The target is an anti-sigma factor antagonist from Pseudomonadota.

Target sequence: MRVAKEVRDDRTVLSIQEDRIDAHNSGELKDVVLKTLEGGAQNVVIDLARVQFIDSSGLGALLSGYKNASLRSSGFALAGLQPRVRSMFELTRLHRVFDIYPSLQLALSA

Starting binder sequence: PKSLRERAREFFRALYGVVGFSDEEFEEIWKEAEKAIEEGNEETLEILKSLLRNDPIFLYANQ

This is the structural model for those sequences.
Amino acid sequence: MRVAKEVRDDRTVLSIQEDRIDAHNSGELKDVVLKTLEGGAQNVVIDLARVQFIDSSGLGALLSGYKNASLRSSGFALAGLQPRVRSMFELTRLHRVFDIYPSLQLALSA
Amino acid sequence: PKSLRERAREFFRALYGVVGFSDEEFEEIWKEAEKAIEEGNEETLEILKSLLRNDPIFLYANQ
């Protein structure tokens, strides 16, 4: 899985360079997030601006990141959901669980 | 065979179990989700069917 990592102050940005998060790569996403949290990241921001599709295994990976961050009292936010992905989060009511920002810039300004 | 609503409820119960919702929290949020499904347009139903295409066990594979 291609992921660009950037540390800005107390935030670590993981920018996903894939079109899809599905069973093929969701385990790699989970591992990248876990390693980032184990490395001491106080706040993780997942930039999903390039991601066009997420299935149930992709949701599982993001939920694992959310739960692992919560266990460490670390922040966990999503940014830049494309329309179809945003609709999926709204349908599942996960928009009430995750901290979601319209863009990476807004997530970093919070 | 199970209806779309029944399959969605099973999926959402698994999903909210991963989140850690209580039974009471599940029922409250499920009422909102059920209404959104009932009022959903063609795109909403496509998204739901895409999520249900896989066994809910995939939610737990990454836990």

All structures and outcomes here are computed predictions, judged at the binding interface rather than measured.

The first design changes the binder from A to E at position 36 and N to Y at position 62. A36, in helix 2, has no stable contact, while the loop residue N62 hydrogen-bonds to target S26, K30, S57 and S64. Predicted binding hardly changes. E36 gains a salt bridge to target R93 and Y62 keeps only the S26 hydrogen bond, so gain and loss may cancel. The starting sequence remains the working design.

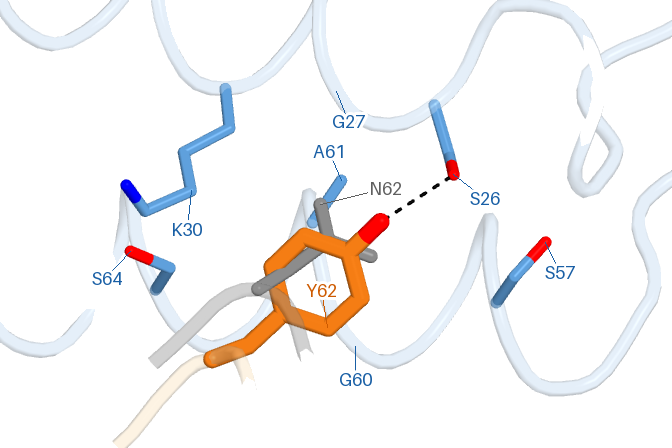
N to Y at position 62 near target S26, K30 and A61, with the old side chain gray, the new one orange and target residues blue. Dashes in these pictures mark polar contacts in a single prediction; the text follows the consensus of the predictions, so the two can differ.

Next come I to V at position 29, L to F at position 51 and F to N at position 58. I29 rests against target R93, L51 in helix 3 meets target M88, and F58 in helix 4 grazes target S56. The set is predicted to impair binding severely. V29 keeps its contact, N58 has none, and F51 reaches target I54, D55, S56 and L59 as well. Hydrophobic contacts with target L94 and V97 disappear, suggesting that the larger ring unsettles the fit.

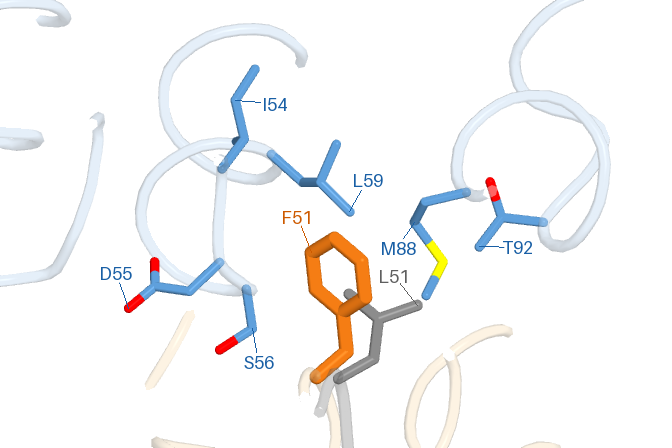
L to F at position 51, with target I54, L59 and M88.

Another design combines E to T at position 32, L to F at position 51 and N to Q at position 54. E32 forms salt bridges with target R93 and R96, L51 touches target M88, and N54 hydrogen-bonds to target D55. Predicted binding is far weaker, and no reliable complex emerges. Lost charge pairing and crowding at 51 are both plausible causes.

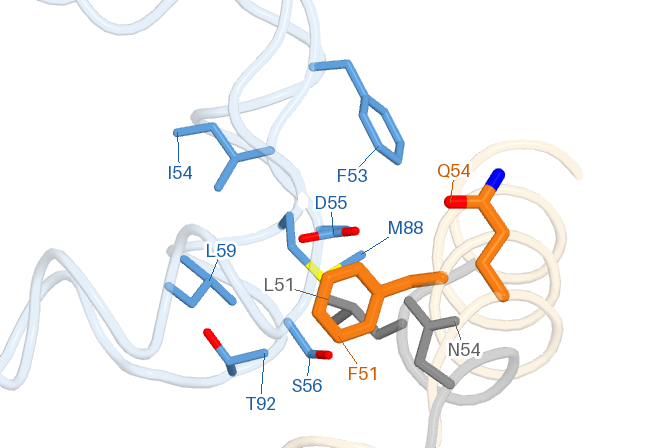
L to F at position 51 and N to Q at position 54, near target D55 and M88.

The substitutions now are E to Q at position 32, I to L at position 47 and D to N at position 55. E32 pairs with the two arginines, I47 lies against target R84, S87, M88 and L91, and binder D55 has no lasting contact. Together they are expected to impair binding greatly. Q32 manages only a hydrogen bond to target R96, L47 loses target L91, and N55 skims target S56. Charge at 32 and side-chain branching at 47 may both matter.

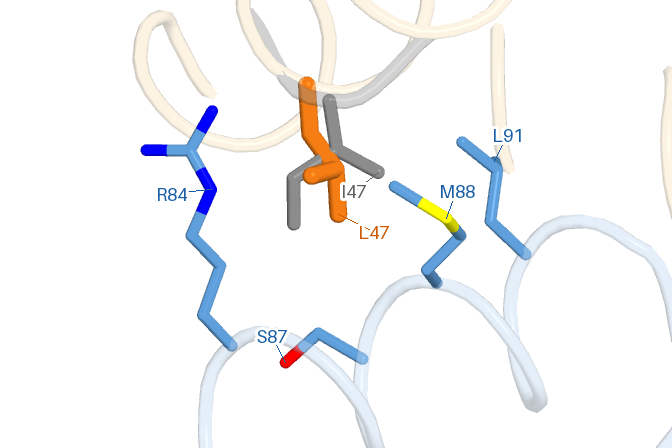
I to L at position 47, with target R84, S87, M88 and L91.

Near the binder's C terminus, a design makes F to L at position 58 and Q to N at position 63. F58 is marginal to the interface, while Q63 hydrogen-bonds to target K30 and G60. Modelled binding stays level. L58 makes no stable contact, and the shorter N63 loses both bonds, hinting that this tail has some latitude. Neither change is kept.

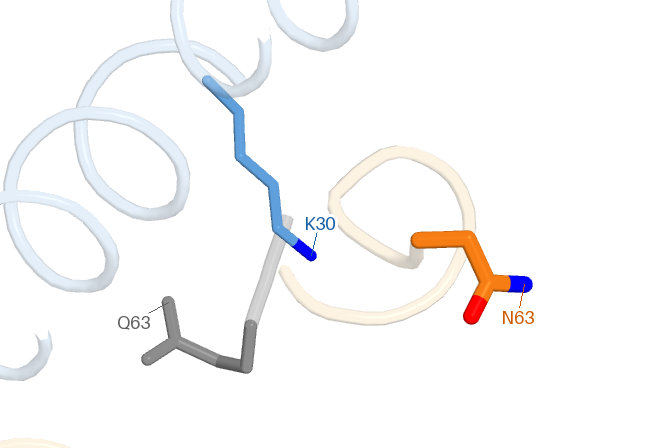
Q to N at position 63 near target K30, with the old binder laid onto the new pose.

The next design makes A to E at position 33, L to K at position 48 and L to F at position 59. A33 brushes target L91 and R93, L48 contacts target L91, and binder L59 meets target S56. A steep loss of binding is predicted, with no dependable arrangement of the chains. Two new charges beside the greasy target L91 could be responsible, although the ring at 59 cannot be excluded.

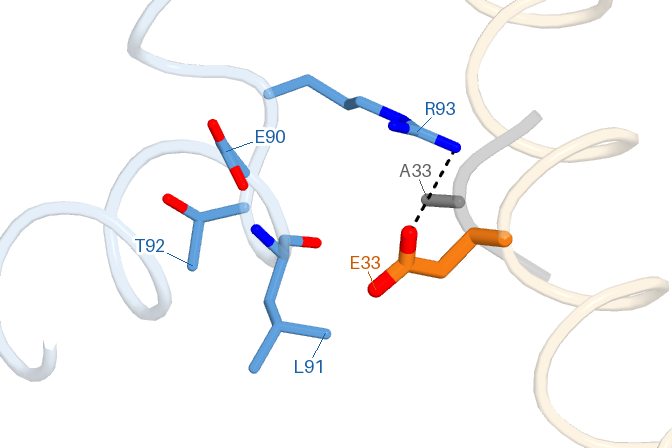
A to E at position 33, beside target E90, L91, T92 and R93.

Then come V to L at position 19, E to P at position 42 and F to L at position 58. V19, in helix 1, touches target L63 and V97; E42 has no regular partner and F58 only glancing ones. The effect on predicted binding is negligible. L19 additionally reaches target Y66, but contacts with target T92 and G60 fade elsewhere, perhaps offsetting that gain. The working design stands.

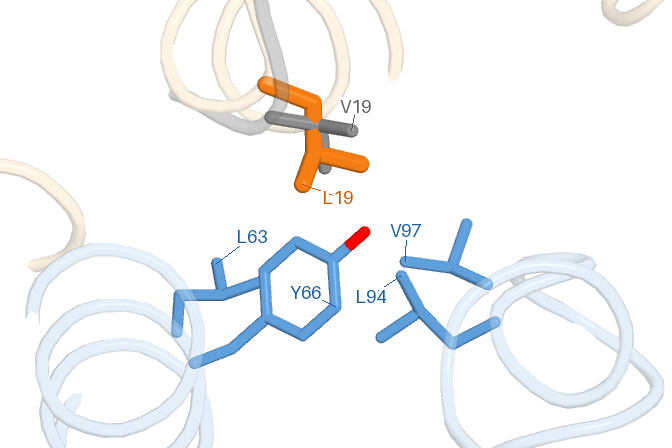
V to L at position 19, among target L63, Y66, L94 and V97.

A further design pairs S to T at position 50 with F to V at position 58. S50, in helix 3, only just reaches target F53 and R84, and F58 only just reaches target S56 and S57. This pair is predicted to improve binding. T50 sits against target F53 and D55 and hydrogen-bonds to R84, while V58 settles against target S56. Threonine's extra methyl plausibly adds packing while preserving a hydroxyl, though the two effects cannot be separated. Both substitutions enter the working design.

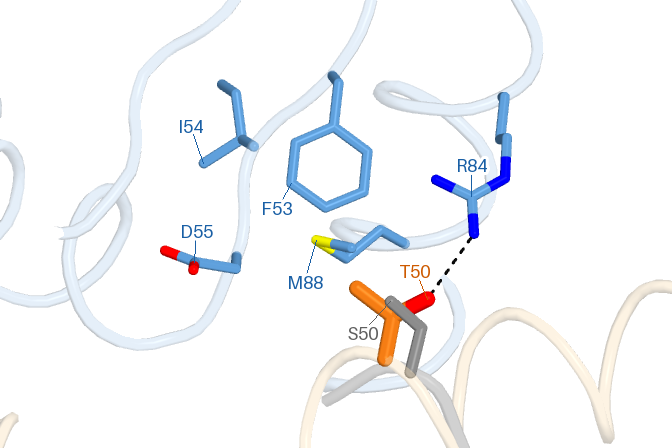
S to T at position 50, with target F53, D55 and R84.

On that background come F to A at position 12, W to F at position 30 and N to Y at position 62. F12 covers target L91 and T92, W30 has no consistent target contact, and N62 engages target S57, G60, A61 and S64. Binding is predicted to suffer badly. None of the new residues holds onto the target. Since Y62 was tolerated earlier, suspicion falls on the lost bulk at 12 or altered packing within the binder at 30.

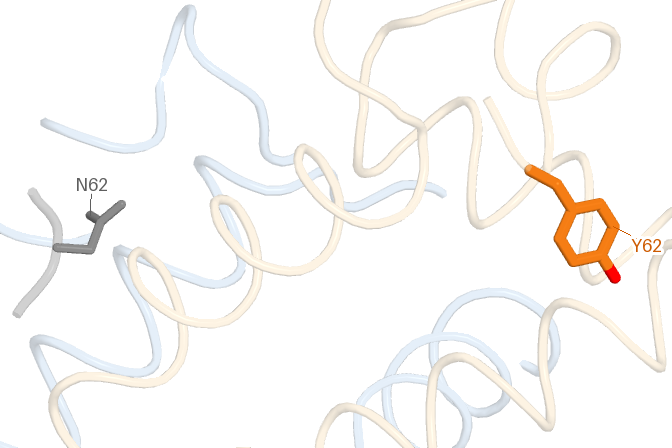
N to Y at position 62, with the old binder laid onto the new pose and no target residue near enough to draw.

The following design makes A to Q at position 36, I to K at position 37 and E to S at position 43. All are peripheral, with A36 and I37 near target L91 and E43 near target R84 and S87. The trio is predicted to impair binding sharply. The new residues make no stable contacts, and distant ones with target T92 and K67 lapse. The local contacts do not explain so large a loss.

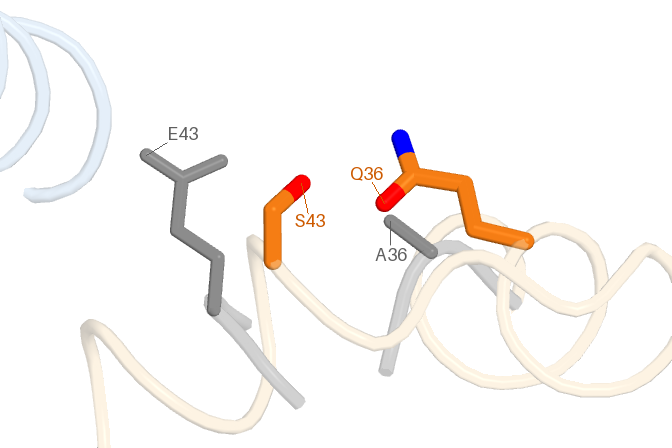
A to Q at position 36 and E to S at position 43, with the old binder laid onto the new pose and no target residue within drawing range.

Within helix 3, a design makes E to I at position 43, L to A at position 48 and L to M at position 51. E43 skims target R84 and S87, L48 skims target L91, and L51 contacts target M88. Expected binding falls drastically, and the binder cannot be placed with confidence. Changing both leucines may disrupt the surface facing target M88 and L91.

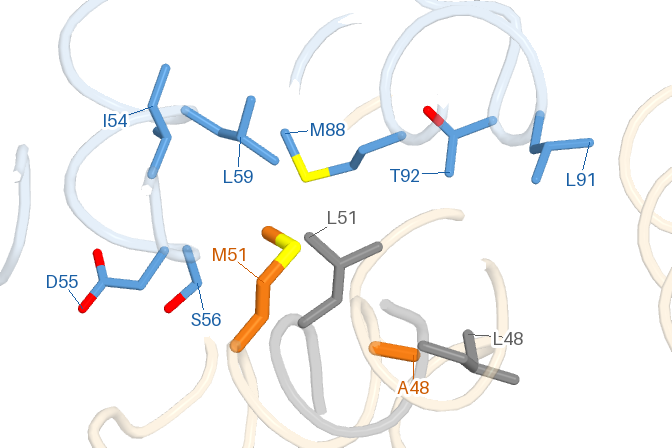
L to M at position 51 and L to A at position 48, near target M88 and L91.

Next are F to Y at position 12, which faces target L91 and T92, and L to W at position 51, which faces target M88. They are predicted to impair binding heavily. Y12 hydrogen-bonds to the backbone of target L91 and W51 spreads onto target D55 and L59, but the binder shifts and loses target V97 and S87. The added bulk probably displaces it.

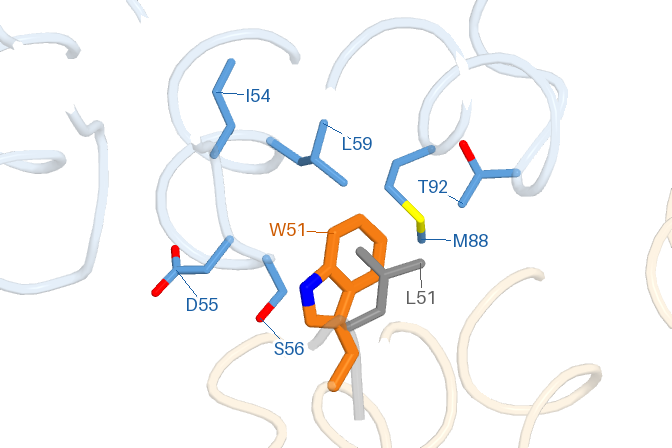
L to W at position 51, with target D55, L59 and M88.

The same sites then receive F to R at position 12 and L to A at position 51, replacing the side chains against target L91, T92 and M88. Predicted binding is again much poorer, now without a credible complex. Arginine probably suits this largely nonpolar patch badly, and alanine may leave a gap.

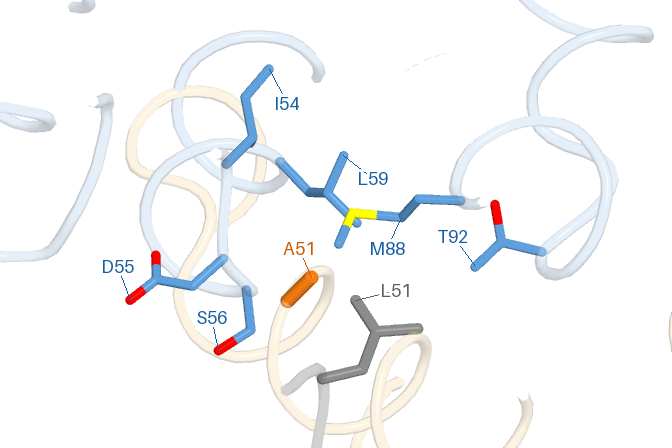
L to A at position 51 near target L59 and M88, with the variant laid onto the earlier design's pose.

Another design makes V to I at position 19 and Q to W at position 63. V19 touches target V97, and Q63 meets target S64 and hydrogen-bonds to the G60 backbone. The pair is predicted to impair binding. I19 adds target L63, but W63 only brushes the surface, and binder N62 loses its bond to target S57. The tail's latitude may not extend to so large a ring.

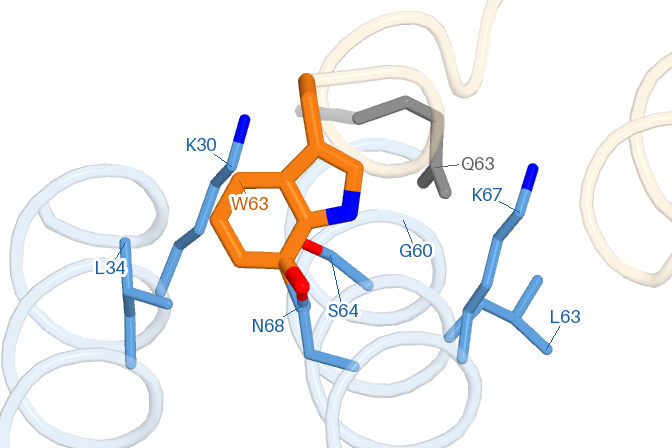
Q to W at position 63, near target K30, G60 and S64.

Now come F to M at position 12, V to L at position 19 and D to P at position 55. F12 lies on target L91 and T92, V19 meets target V97, and binder D55 has no stable partner. The combination is predicted to improve binding. M12 retains target T92, L19 spans target L63, Y66 and V97, and P55 makes no contact. Flexible methionine may let helix 1 settle, and proline may stiffen its loop. L19 brought no net gain in different company, so credit remains uncertain. All three join the working design.

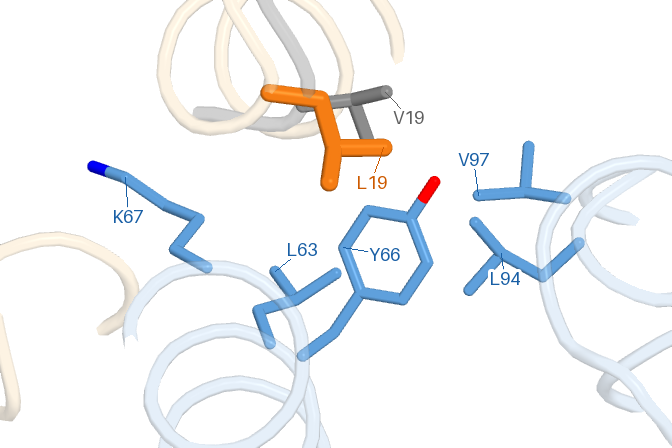
V to L at position 19, with target L63, Y66 and V97.

A subsequent design makes E to D at position 38, N to D at position 54 and A to L at position 61. Only N54 reaches the target, lightly, at D55, S56 and S57. Computed binding is essentially unchanged. D54 lies near the like charge of target D55, apparently at little cost, and the other two stay uninvolved. None is retained.

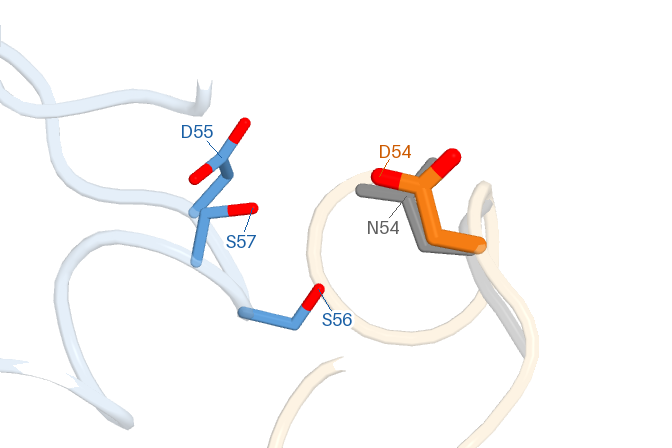
N to D at position 54, beside target D55, S56 and S57.

The next substitutions are L to K at position 15 and Q to K at position 63. L15 nestles among target L63, T92 and L94, while Q63 hydrogen-bonds to target G60 and K67. These are predicted to impair binding profoundly, leaving no trustworthy complex. K15 would likely bury a charge among leucines, and K63 could repel target K67.

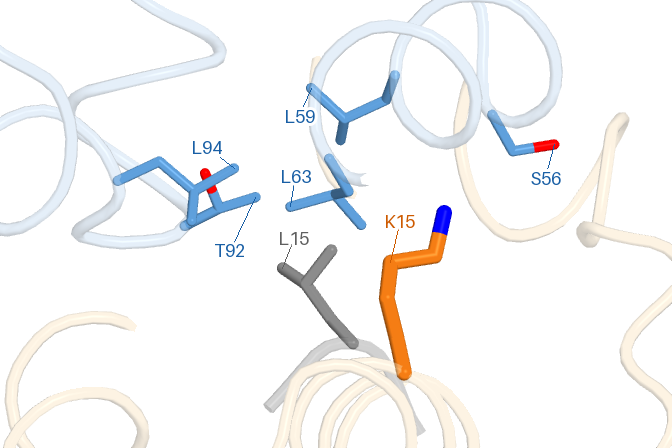
L to K at position 15 near target L63, T92 and L94, with the variant laid onto the earlier design's pose.

The best design overall carries M12, L19, T50, P55 and V58. It has a confidently modelled interface and is predicted to bind better than the start.

Final binder sequence: PKSLRERAREFMRALYGVLGFSDEEFEEIWKEAEKAIEEGNEETLEILKTLLRNPPIVLYANQ

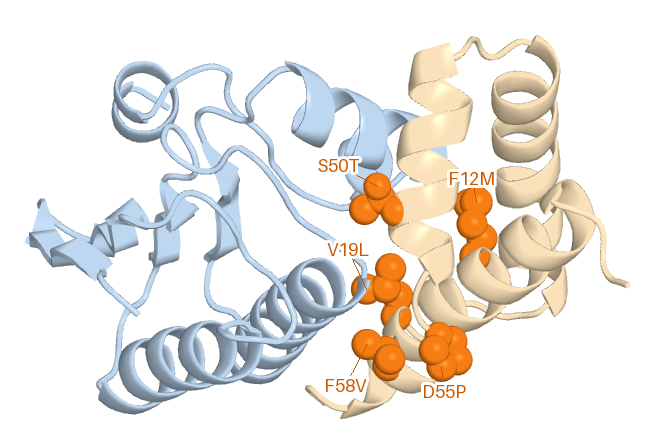
The final complex, with the target pale blue, the binder pale orange and side chains that differ from the start as orange spheres.

The predictions favor a binder that covers this target's hydrophobic surface with medium-sized nonpolar side chains: M12, L15 and L19 against target L63, Y66, T92, L94 and V97, and I47, L48 and L51 against target M88 and L91. Around that core they favor an acid at 32 for target R93, threonine at 50 beside target F53 and R84, valine at 58, and polar residues at 62 and 63 able to hydrogen-bond.

They disfavor new charges in the core, removal of the acid at 32, a bulky ring at 63, and replacement of L51, where larger, smaller and similar-sized alternatives all accompany large predicted losses. Because substitutions always came in groups, each of these preferences is an inference.